Designing a nanobody against a Filarioidea PDZ protein

The target is a PDZ domain-containing protein from Filarioidea, possibly a single domain of it: MTNVPKPRLCRLRKRDPTEEFGFNLHAEKNRGHFVGAVDKNGIGERAGLQMGQRIVGVNGQLIYPSTAHKEVVSLIKKNPLRTELLVASEEIDQWYTENHMEYSFDRVDLYNFENGSSVYEAKQQFNCKFGHRTTETSRKIS

The starting nanobody, numbered sequentially along its chain, is: QVQLVESGGGLVQPGRSLRLSCAASGYTETPLYMAWYRQAPGKQRELVASIWSSGSANYADSVKGRFTISRDNGKNTVYLQMNSLKPEDTAVYYCNVGFRKYWGQGTQVTVSS

Structure prediction before any mutation:
């Protein structure tokens, strides 16, 4: 299929369990799970996360608007050192909704920080502390 | 066509209050996220406050306790109640919808003796 927009595959990796992934997970009832605030220069930002992206997959498993918030959090935290997030901008998610298309891990745009800018030595230094802030609709995934 | 119309700006003395409004039209569903940004002369545009459709709100540290963001989902309208205004709050205030995608033209707020 030509012209099918691809969600972004973001690979978040810590060197050390005391680091944080550096983004908030925000849940909106019946609308899905979204990237909230993203720490400047954190692991999430360098992996390509942007506020407002819908999380449509975690570690190879698709995430639906009906997926329980607890389940999404559990999937993200399954490995303390890494997680893989498939994310869609509002525009891409609208396209998939309007065209009745399902997401797949076989059609992704693998994000590489090097493709967006010069390789930096700081890229090897993910400076993000893993922490929790729990609300009815939001969690810090750090 | 998404259109954002801000109102409520003006010239006020320090310590006074203003209430900004922004109505979003052309959106087919309730906007997921609405925000106020501001830009002072010679500075970059900065986030002031934001609010999700659920009512979850966030604030810049410089305005916490003085400003309150709210929204009316039935009217697709976002408000910014600005209390205890200071000269450093002087800026053009912009309404934003769609995570930085759609912007209003801005409304001037000037806080001066």
């Amino acid at each position: 299929m030509t012209n099918v927009p691809k969600p972004r595959l973001c690979r978040l990796r810590k060197r050390d369990p005391t680091e944080e992934f550096g983004f908030n997970l925000h849940a909106e009832k019946n609308r899905g799970h979204f990237v909230g605030a993203v720490d400047k220069n954190g692991i999430g930002e360098r992996a390509g996360l942007q506020m407002g992206q819908r999380i449509v997959g975690v570690n190879g498993q698709l995430i639906y608007p009906s997926t329980a918030h607890k389940e999404v959090v559990s999937l993200i935290k399954k490995n303390p050192l890494r997680t893989e997030l498939l994310v869609a901008s509002e525009e891409i998610d609208q396209w998939y909704t309007e065209n009745h298309m399902e997401y797949s891990f076989d059609r992704v745009d693998l994000y590489n920080f090097e493709n967006g800018s010069s390789v930096y030595e700081a890229k090897q230094q993910f400076n993000c502390k893993f922490g929790h802030r729990t609300t009815e609709t939001s969690r810090k995934i750090s | 066509q998404v259109q954002l119309v801000e109102s409520g700006g003006g010239l006020v003395q320090p310590g006074r209050s203003l209430r900004l409004s922004c109505a979003a039209s052309g959106y087919t569903e309730t906007p997921l996220y609405m925000a106020w940004y501001r830009q002072a002369p010679g500075k970059q545009r900065e986030l002031v406050a934001s609010i999700w459709s659920s009512g979850s709100a966030n604030y810049a540290d410089s305005v916490k306790g003085r400003f309150t963001i709210s929204r009316d989902n039935g009217k697709n309208t976002v408000y910014l109640q600005m209390n205890s205004l200071k000269p450093e709050d002087t800026a053009v205030y912009y309404c934003n919808v769609g995570f930085r995608k759609y912007w209003g033209q801005g409304t001037q707020v000037t806080v001066s003796s």

Every structure and binding outcome here is a prediction, with no laboratory measurement behind it.

Introduced into the starting nanobody, our first parent, G to H at position 98 produces a predicted loss in binding. This CDR3 glycine only grazes the target's E90, whereas histidine rests against it. The added contact doesn't explain the loss; perhaps the loop needs glycine's small size or flexibility. We keep the parent.

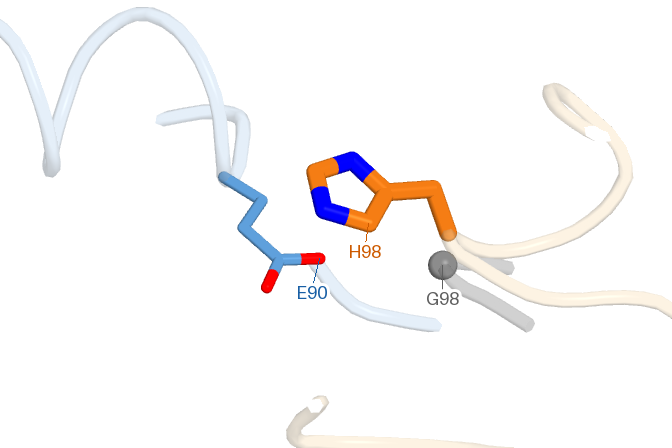
G to H at binder position 98 beside target E90, with the old side chain in gray, the new one in orange and the target in blue. Dashes in these pictures mark polar contacts in a single prediction; the text counts only contacts that most of the models share.

Next comes S to I at position 53, in CDR2, and relative to the parent, predicted binding improves. The serine hydrogen-bonds to the target's E28. Isoleucine gives that up and lies against the target's R31, while the binder's L32 loses touch with both residues. Arginine has a hydrocarbon stretch below its charged tip, which plausibly suits a nonpolar neighbor. This design becomes the parent.

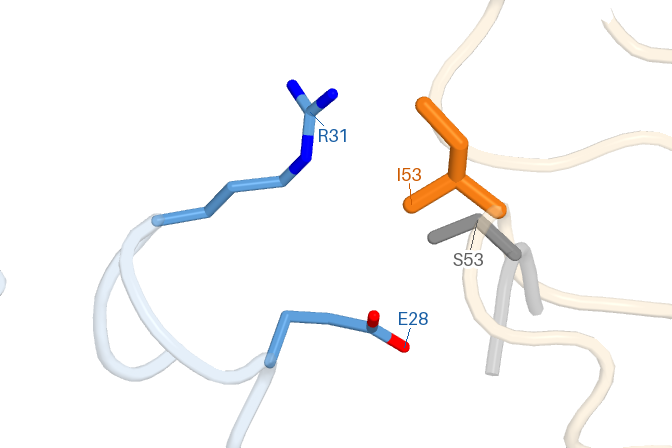
S to I at position 53, with target E28 and R31.

After L to K at position 32, the binder is expected to hold on far more loosely than the parent does. This CDR1 leucine sits against the target's F34, and with lysine there the binder has no reliable placement. A compact nonpolar side chain probably suits that ring better than a long, charged one. Leucine stays.

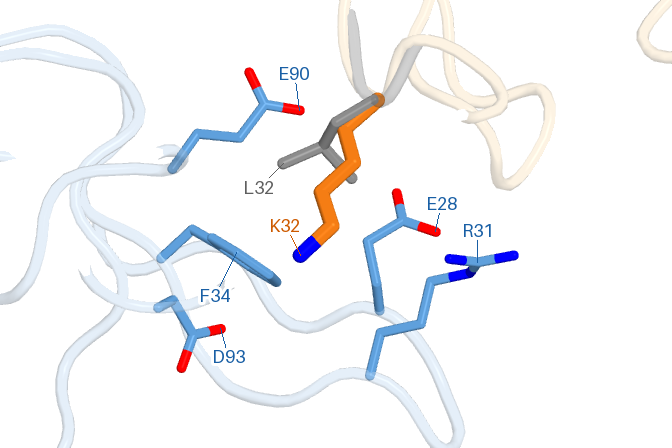
L to K at position 32, laid onto the parent's pose, with target E28, R31, F34, E90 and D93.

With S to N at position 54 installed, we get a far inferior binder, by prediction. This CDR2 serine hydrogen-bonds to the target's E28, with both side chain and backbone involved. Asparagine can form hydrogen bonds too, yet no convincing complex emerges. The geometry seems to call for serine's short reach, and we keep it.

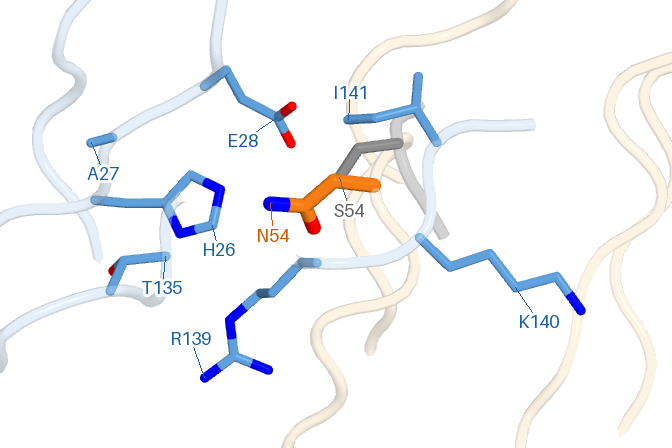
S to N at position 54, with target residues including H26, A27 and E28.

Introduced together, W to Y at position 52 and S to H at position 54 produce a large predicted loss. The binder's W52, in CDR2, spans the target's H26, E28 and F34. This design shrinks that ring and removes the serine bonded to E28, leaving the binder's position uncertain. Either replacement could be responsible, and neither is kept.

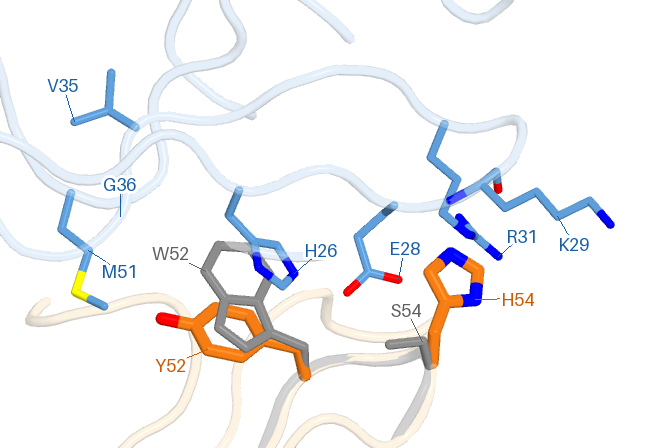
W to Y at 52 and S to H at 54, laid onto the parent's pose, with target residues including H26, E28 and R31.

Now take L to P at position 32 with F to Q at position 99. Predicted binding deteriorates sharply. In the parent, L32 meets the target's F34, and F99, in CDR3, covers the target's M51 and G52. The new design finds no dependable pose. Proline constrains the backbone and glutamine puts a polar group where a ring was, so both are suspects. The parent stands.

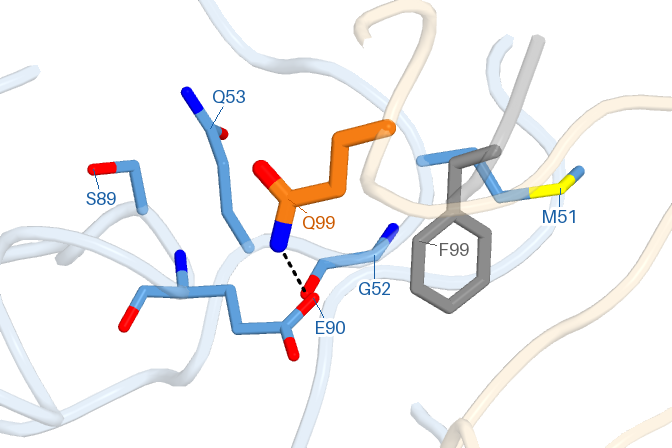
F to Q at position 99, with target M51, G52, Q53, S89 and E90.

After L to E at position 32, the modelled grip is much looser than the parent's. Leucine's contact with the target's F34 gives way to a complex that can't be placed with confidence. Both signs of charge have now fared badly here, which points to the loss of leucine's nonpolar fit. We discard the replacement.

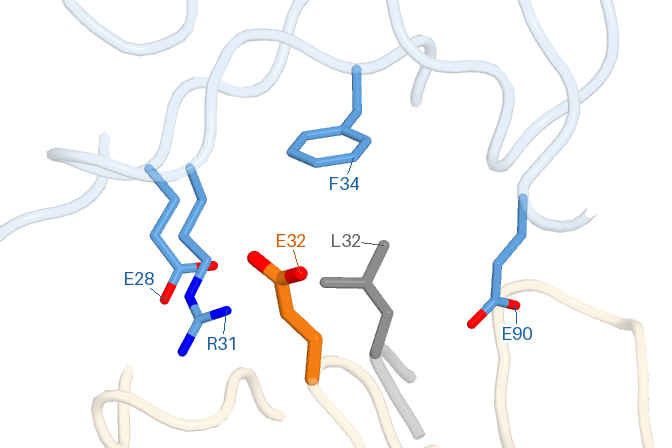
L to E at position 32, with target E28, R31, F34 and E90.

With L to M at position 32 and I to R at position 53 installed, the design is predicted to be far inferior. Methionine still touches the target's F34. Arginine lies along the target's R31 and forms a salt bridge with its E28, but that brings positive charges close together. The binder shifts, and its W52 contact and S54 side-chain hydrogen bond with E28 are lost. The salt bridge may cost more than it returns, though we can't separate the replacements. Both are dropped.

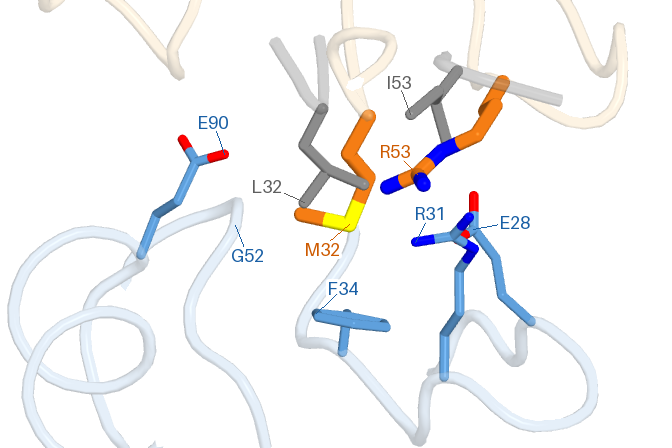
L to M at 32 and I to R at 53, with target E28, R31, F34, G52 and E90.

Introduced alone, W to S at position 52 produces a steep fall in predicted binding. Serine is too small to cover the target's H26, E28 and F34 as tryptophan does, and no trustworthy pose remains. That broad ring system looks like an anchor, so it stays.

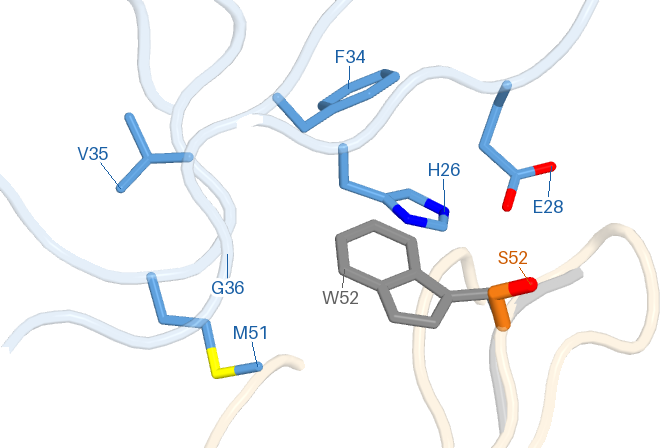
W to S at position 52, laid onto the parent's pose, with target residues including H26, E28 and F34.

For Y to A at position 27 with L to R at position 32, both in CDR1, computed binding deteriorates badly. Alanine loses tyrosine's faint contact with the target's E90. Arginine keeps the contact with target F34, leans on E90 with a backbone hydrogen bond to it, bonds to the G52 backbone and forms a salt bridge with D93. But the pose moves, putting the binder's E29 against the target's Q94 and near its similarly charged E98. Repulsion may contribute, and evidently extra contacts need not mean a better design. The parent remains.

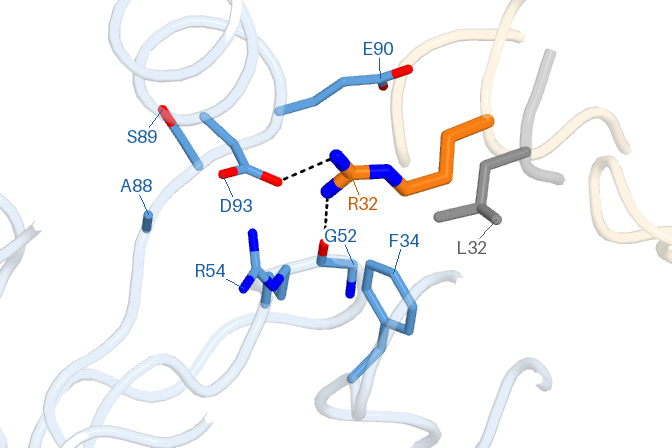
L to R at position 32, with target residues including F34, G52, E90 and D93.

After Y to L at position 33, in CDR1, the binder is predicted to hold on more loosely. Both side chains touch the target's M51, but the pose changes. The binder's L32 backbone bonds to target E90 and its S56 to target T137, while its E29 again approaches target E98. A flat ring may seat the methionine better than leucine can. We retain tyrosine.

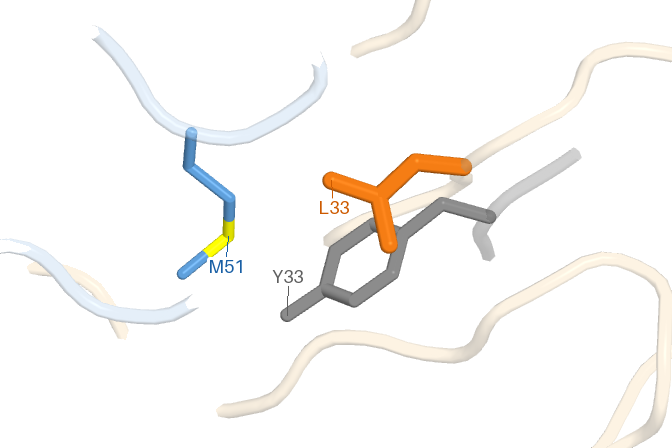
Y to L at position 33, with target M51.

With E to Q at position 29 and R to G at position 100 installed, we have a superior binder, by prediction. In CDR1, E29 has lost its starting salt bridge to the target's R31 and has no lasting partner in the parent. Glutamine settles against the target's Q94. Position 100, in CDR3, makes no stable contact before or after. The pose adjusts, and the binder's L32 backbone hydrogen-bonds to target E90. A neutral side chain may sit more easily by this acidic helix, but the credit belongs to the pair, and both go into the new parent.

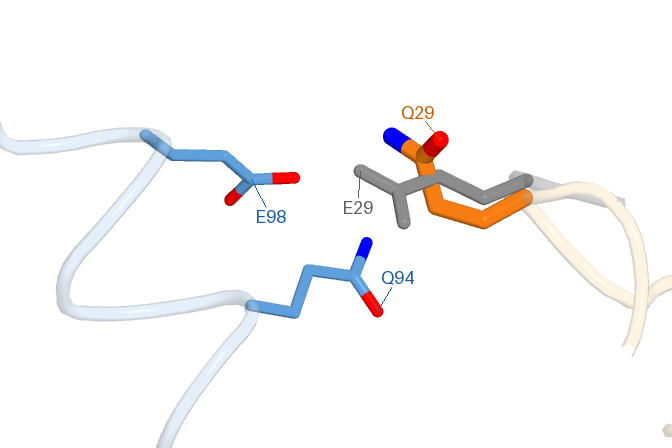
E to Q at position 29, with the old binder laid onto the new pose, beside target Q94 and E98.

Introduced into that parent, W to F at position 52 and I to S at position 53 produce a large predicted loss. The binder had tryptophan across the target's H26, E28 and F34 and isoleucine on its R31; now its placement is unresolved. The starting nanobody docked with serine at 53, so suspicion falls on the smaller ring, although this design doesn't isolate it. We keep neither.

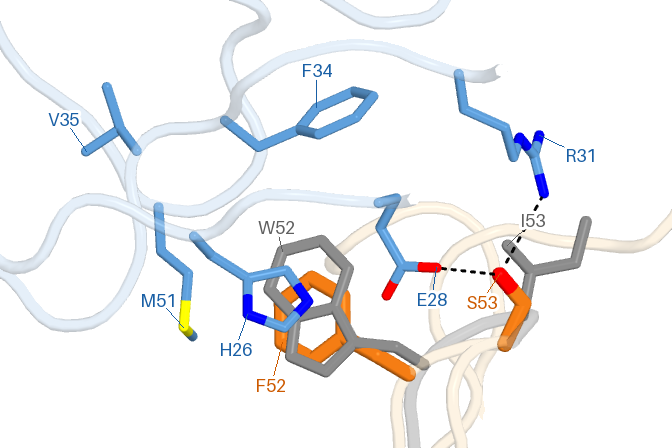
W to F at 52 and I to S at 53, with target residues including H26, E28, R31 and F34.

Next are Y to R at position 27 and T to H at position 28, and predicted binding persists about unchanged. In the parent's CDR1, Y27 now rests on the target's E90 and hydrogen-bonds to it, while T28 bonds to the target's Q94. In the shifted pose, arginine only brushes Q94 and histidine has no consistent partner. The contacts don't explain why so little changes, but those bonds appear dispensable. The parent stays.

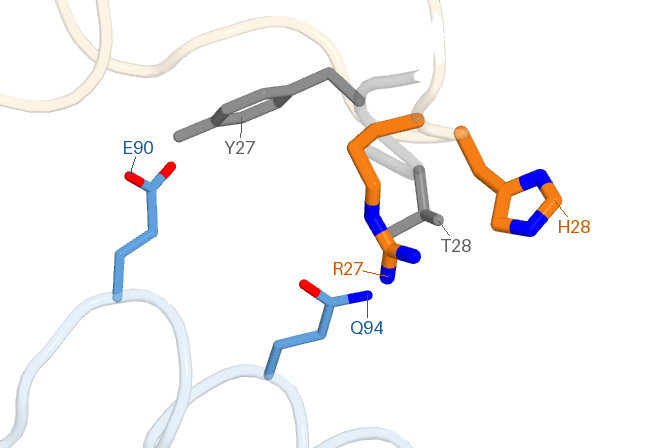
Y to R at 27 and T to H at 28, with target E90 and Q94.

After T to F at position 28 and Y to I at position 59, the binder is expected to hold on more tightly. Phenylalanine trades threonine's hydrogen bond for a broad contact with the target's E90, E91 and Q94, and the binder's Q29 switches from touching Q94 to hydrogen-bonding with E90. Position 59, in CDR2, has no sustained target contact either way. The ring lying along the helix is the likelier cause, but that remains an inference. Both replacements carry forward.

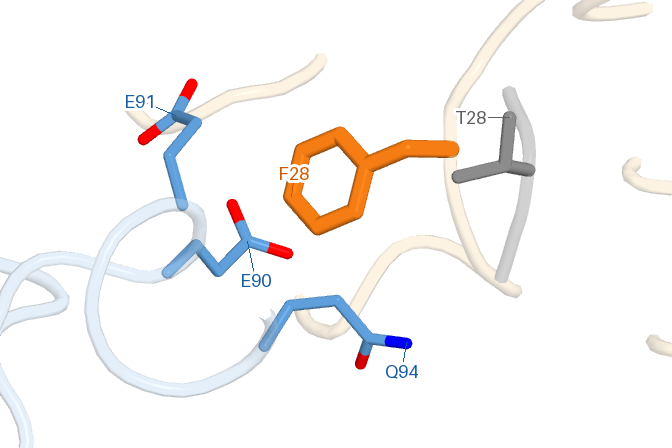
T to F at position 28, with target E90, E91 and Q94.

With W to V at position 52 installed, the modelled binder is far inferior. Valine is nonpolar but lacks tryptophan's reach across the target's H26, E28 and F34, and the complex has no well-defined arrangement. Every smaller residue tried here has accompanied a large loss, suggesting that breadth matters. Tryptophan stays.

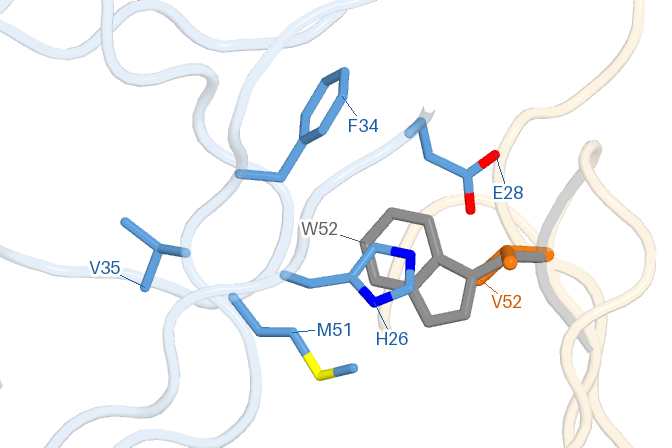
W to V at position 52, laid onto the parent's pose, with target residues including H26, E28 and F34.

Introduced into the parent, L to F at position 32 produces a large drop in predicted binding. Like leucine, phenylalanine touches the target's F34 and E90, but the binder moves and the backbone hydrogen bond to E90 disappears. So being nonpolar is not enough; the site seems to need leucine's particular size and shape. We leave it in place.

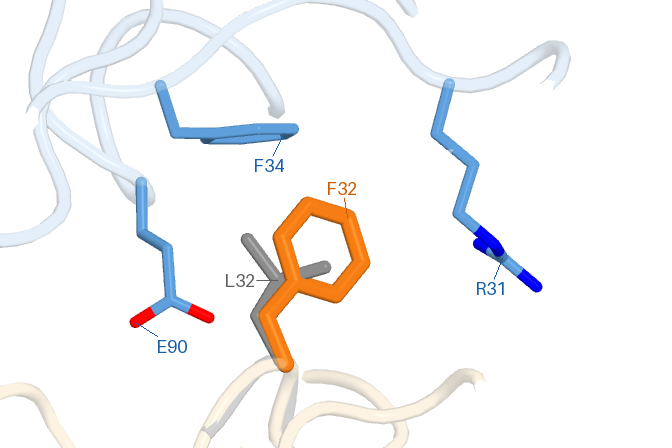
L to F at position 32, with the old binder laid onto the new pose, beside target R31, F34 and E90.

For Q to E at position 29 with F to Y at position 99, predicted binding deteriorates greatly. The parent's Q29 hydrogen-bonds to the target's E90 and its F99 covers target M51 and G52, but this design yields no credible pose. Glutamate could repel E90, and tyrosine's hydroxyl might not fit. We can't tell which matters more, and keep neither.

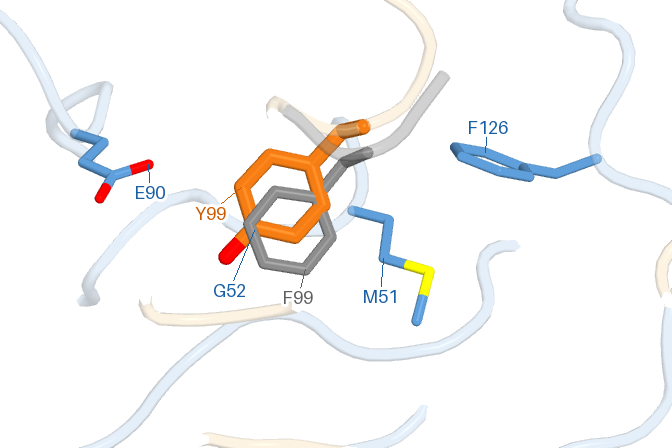
F to Y at position 99, with target M51, G52, E90 and F126.

The best design overall therefore carries T to F at 28, E to Q at 29, S to I at 53, Y to I at 59 and R to G at 100. It is predicted to bind far better than the start, with a confidently modelled interface.

Its sequence is: QVQLVESGGGLVQPGRSLRLSCAASGYFQTPLYMAWYRQAPGKQRELVASIWISGSANIADSVKGRFTISRDNGKNTVYLQMNSLKPEDTAVYYCNVGFGKYWGQGTQVTVSS

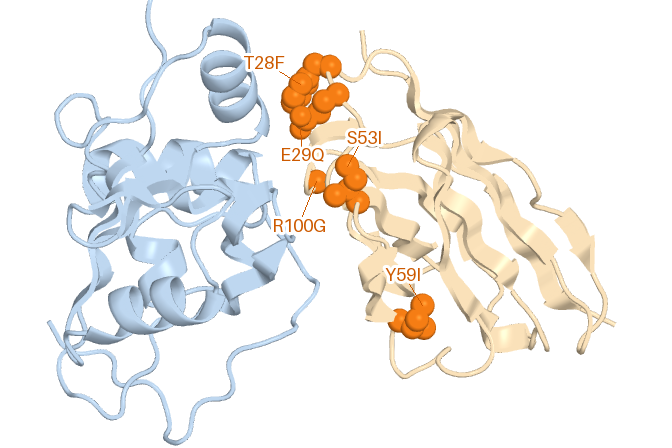
The final complex, with the target pale blue, the binder pale orange and side chains that differ from the start as orange spheres.

So what does this target want? On its strands, the predictions favor a broad tryptophan at binder position 52 across H26, E28 and F34, a snug leucine at 32 against F34, a nonpolar isoleucine at 53 on R31, and a small serine at 54 bonded to E28. Around target M51, they favor the binder's aromatic Y33 and F99, although F99 was only ever replaced alongside another residue.

Along the target's acidic helix, the favored design offers a ring at 28 and a neutral hydrogen-bonding side chain at 29. The binder's Y27 bonds to target E90 but seems replaceable, and its K101 keeps an untested salt bridge to target E91. The predictions argue against shrinking 52, changing 32, enlarging 54 or putting histidine at 98, and more tentatively against placing like charges beside the target's R31 or E90. They favor side chains that fit closely over those that merely add contacts.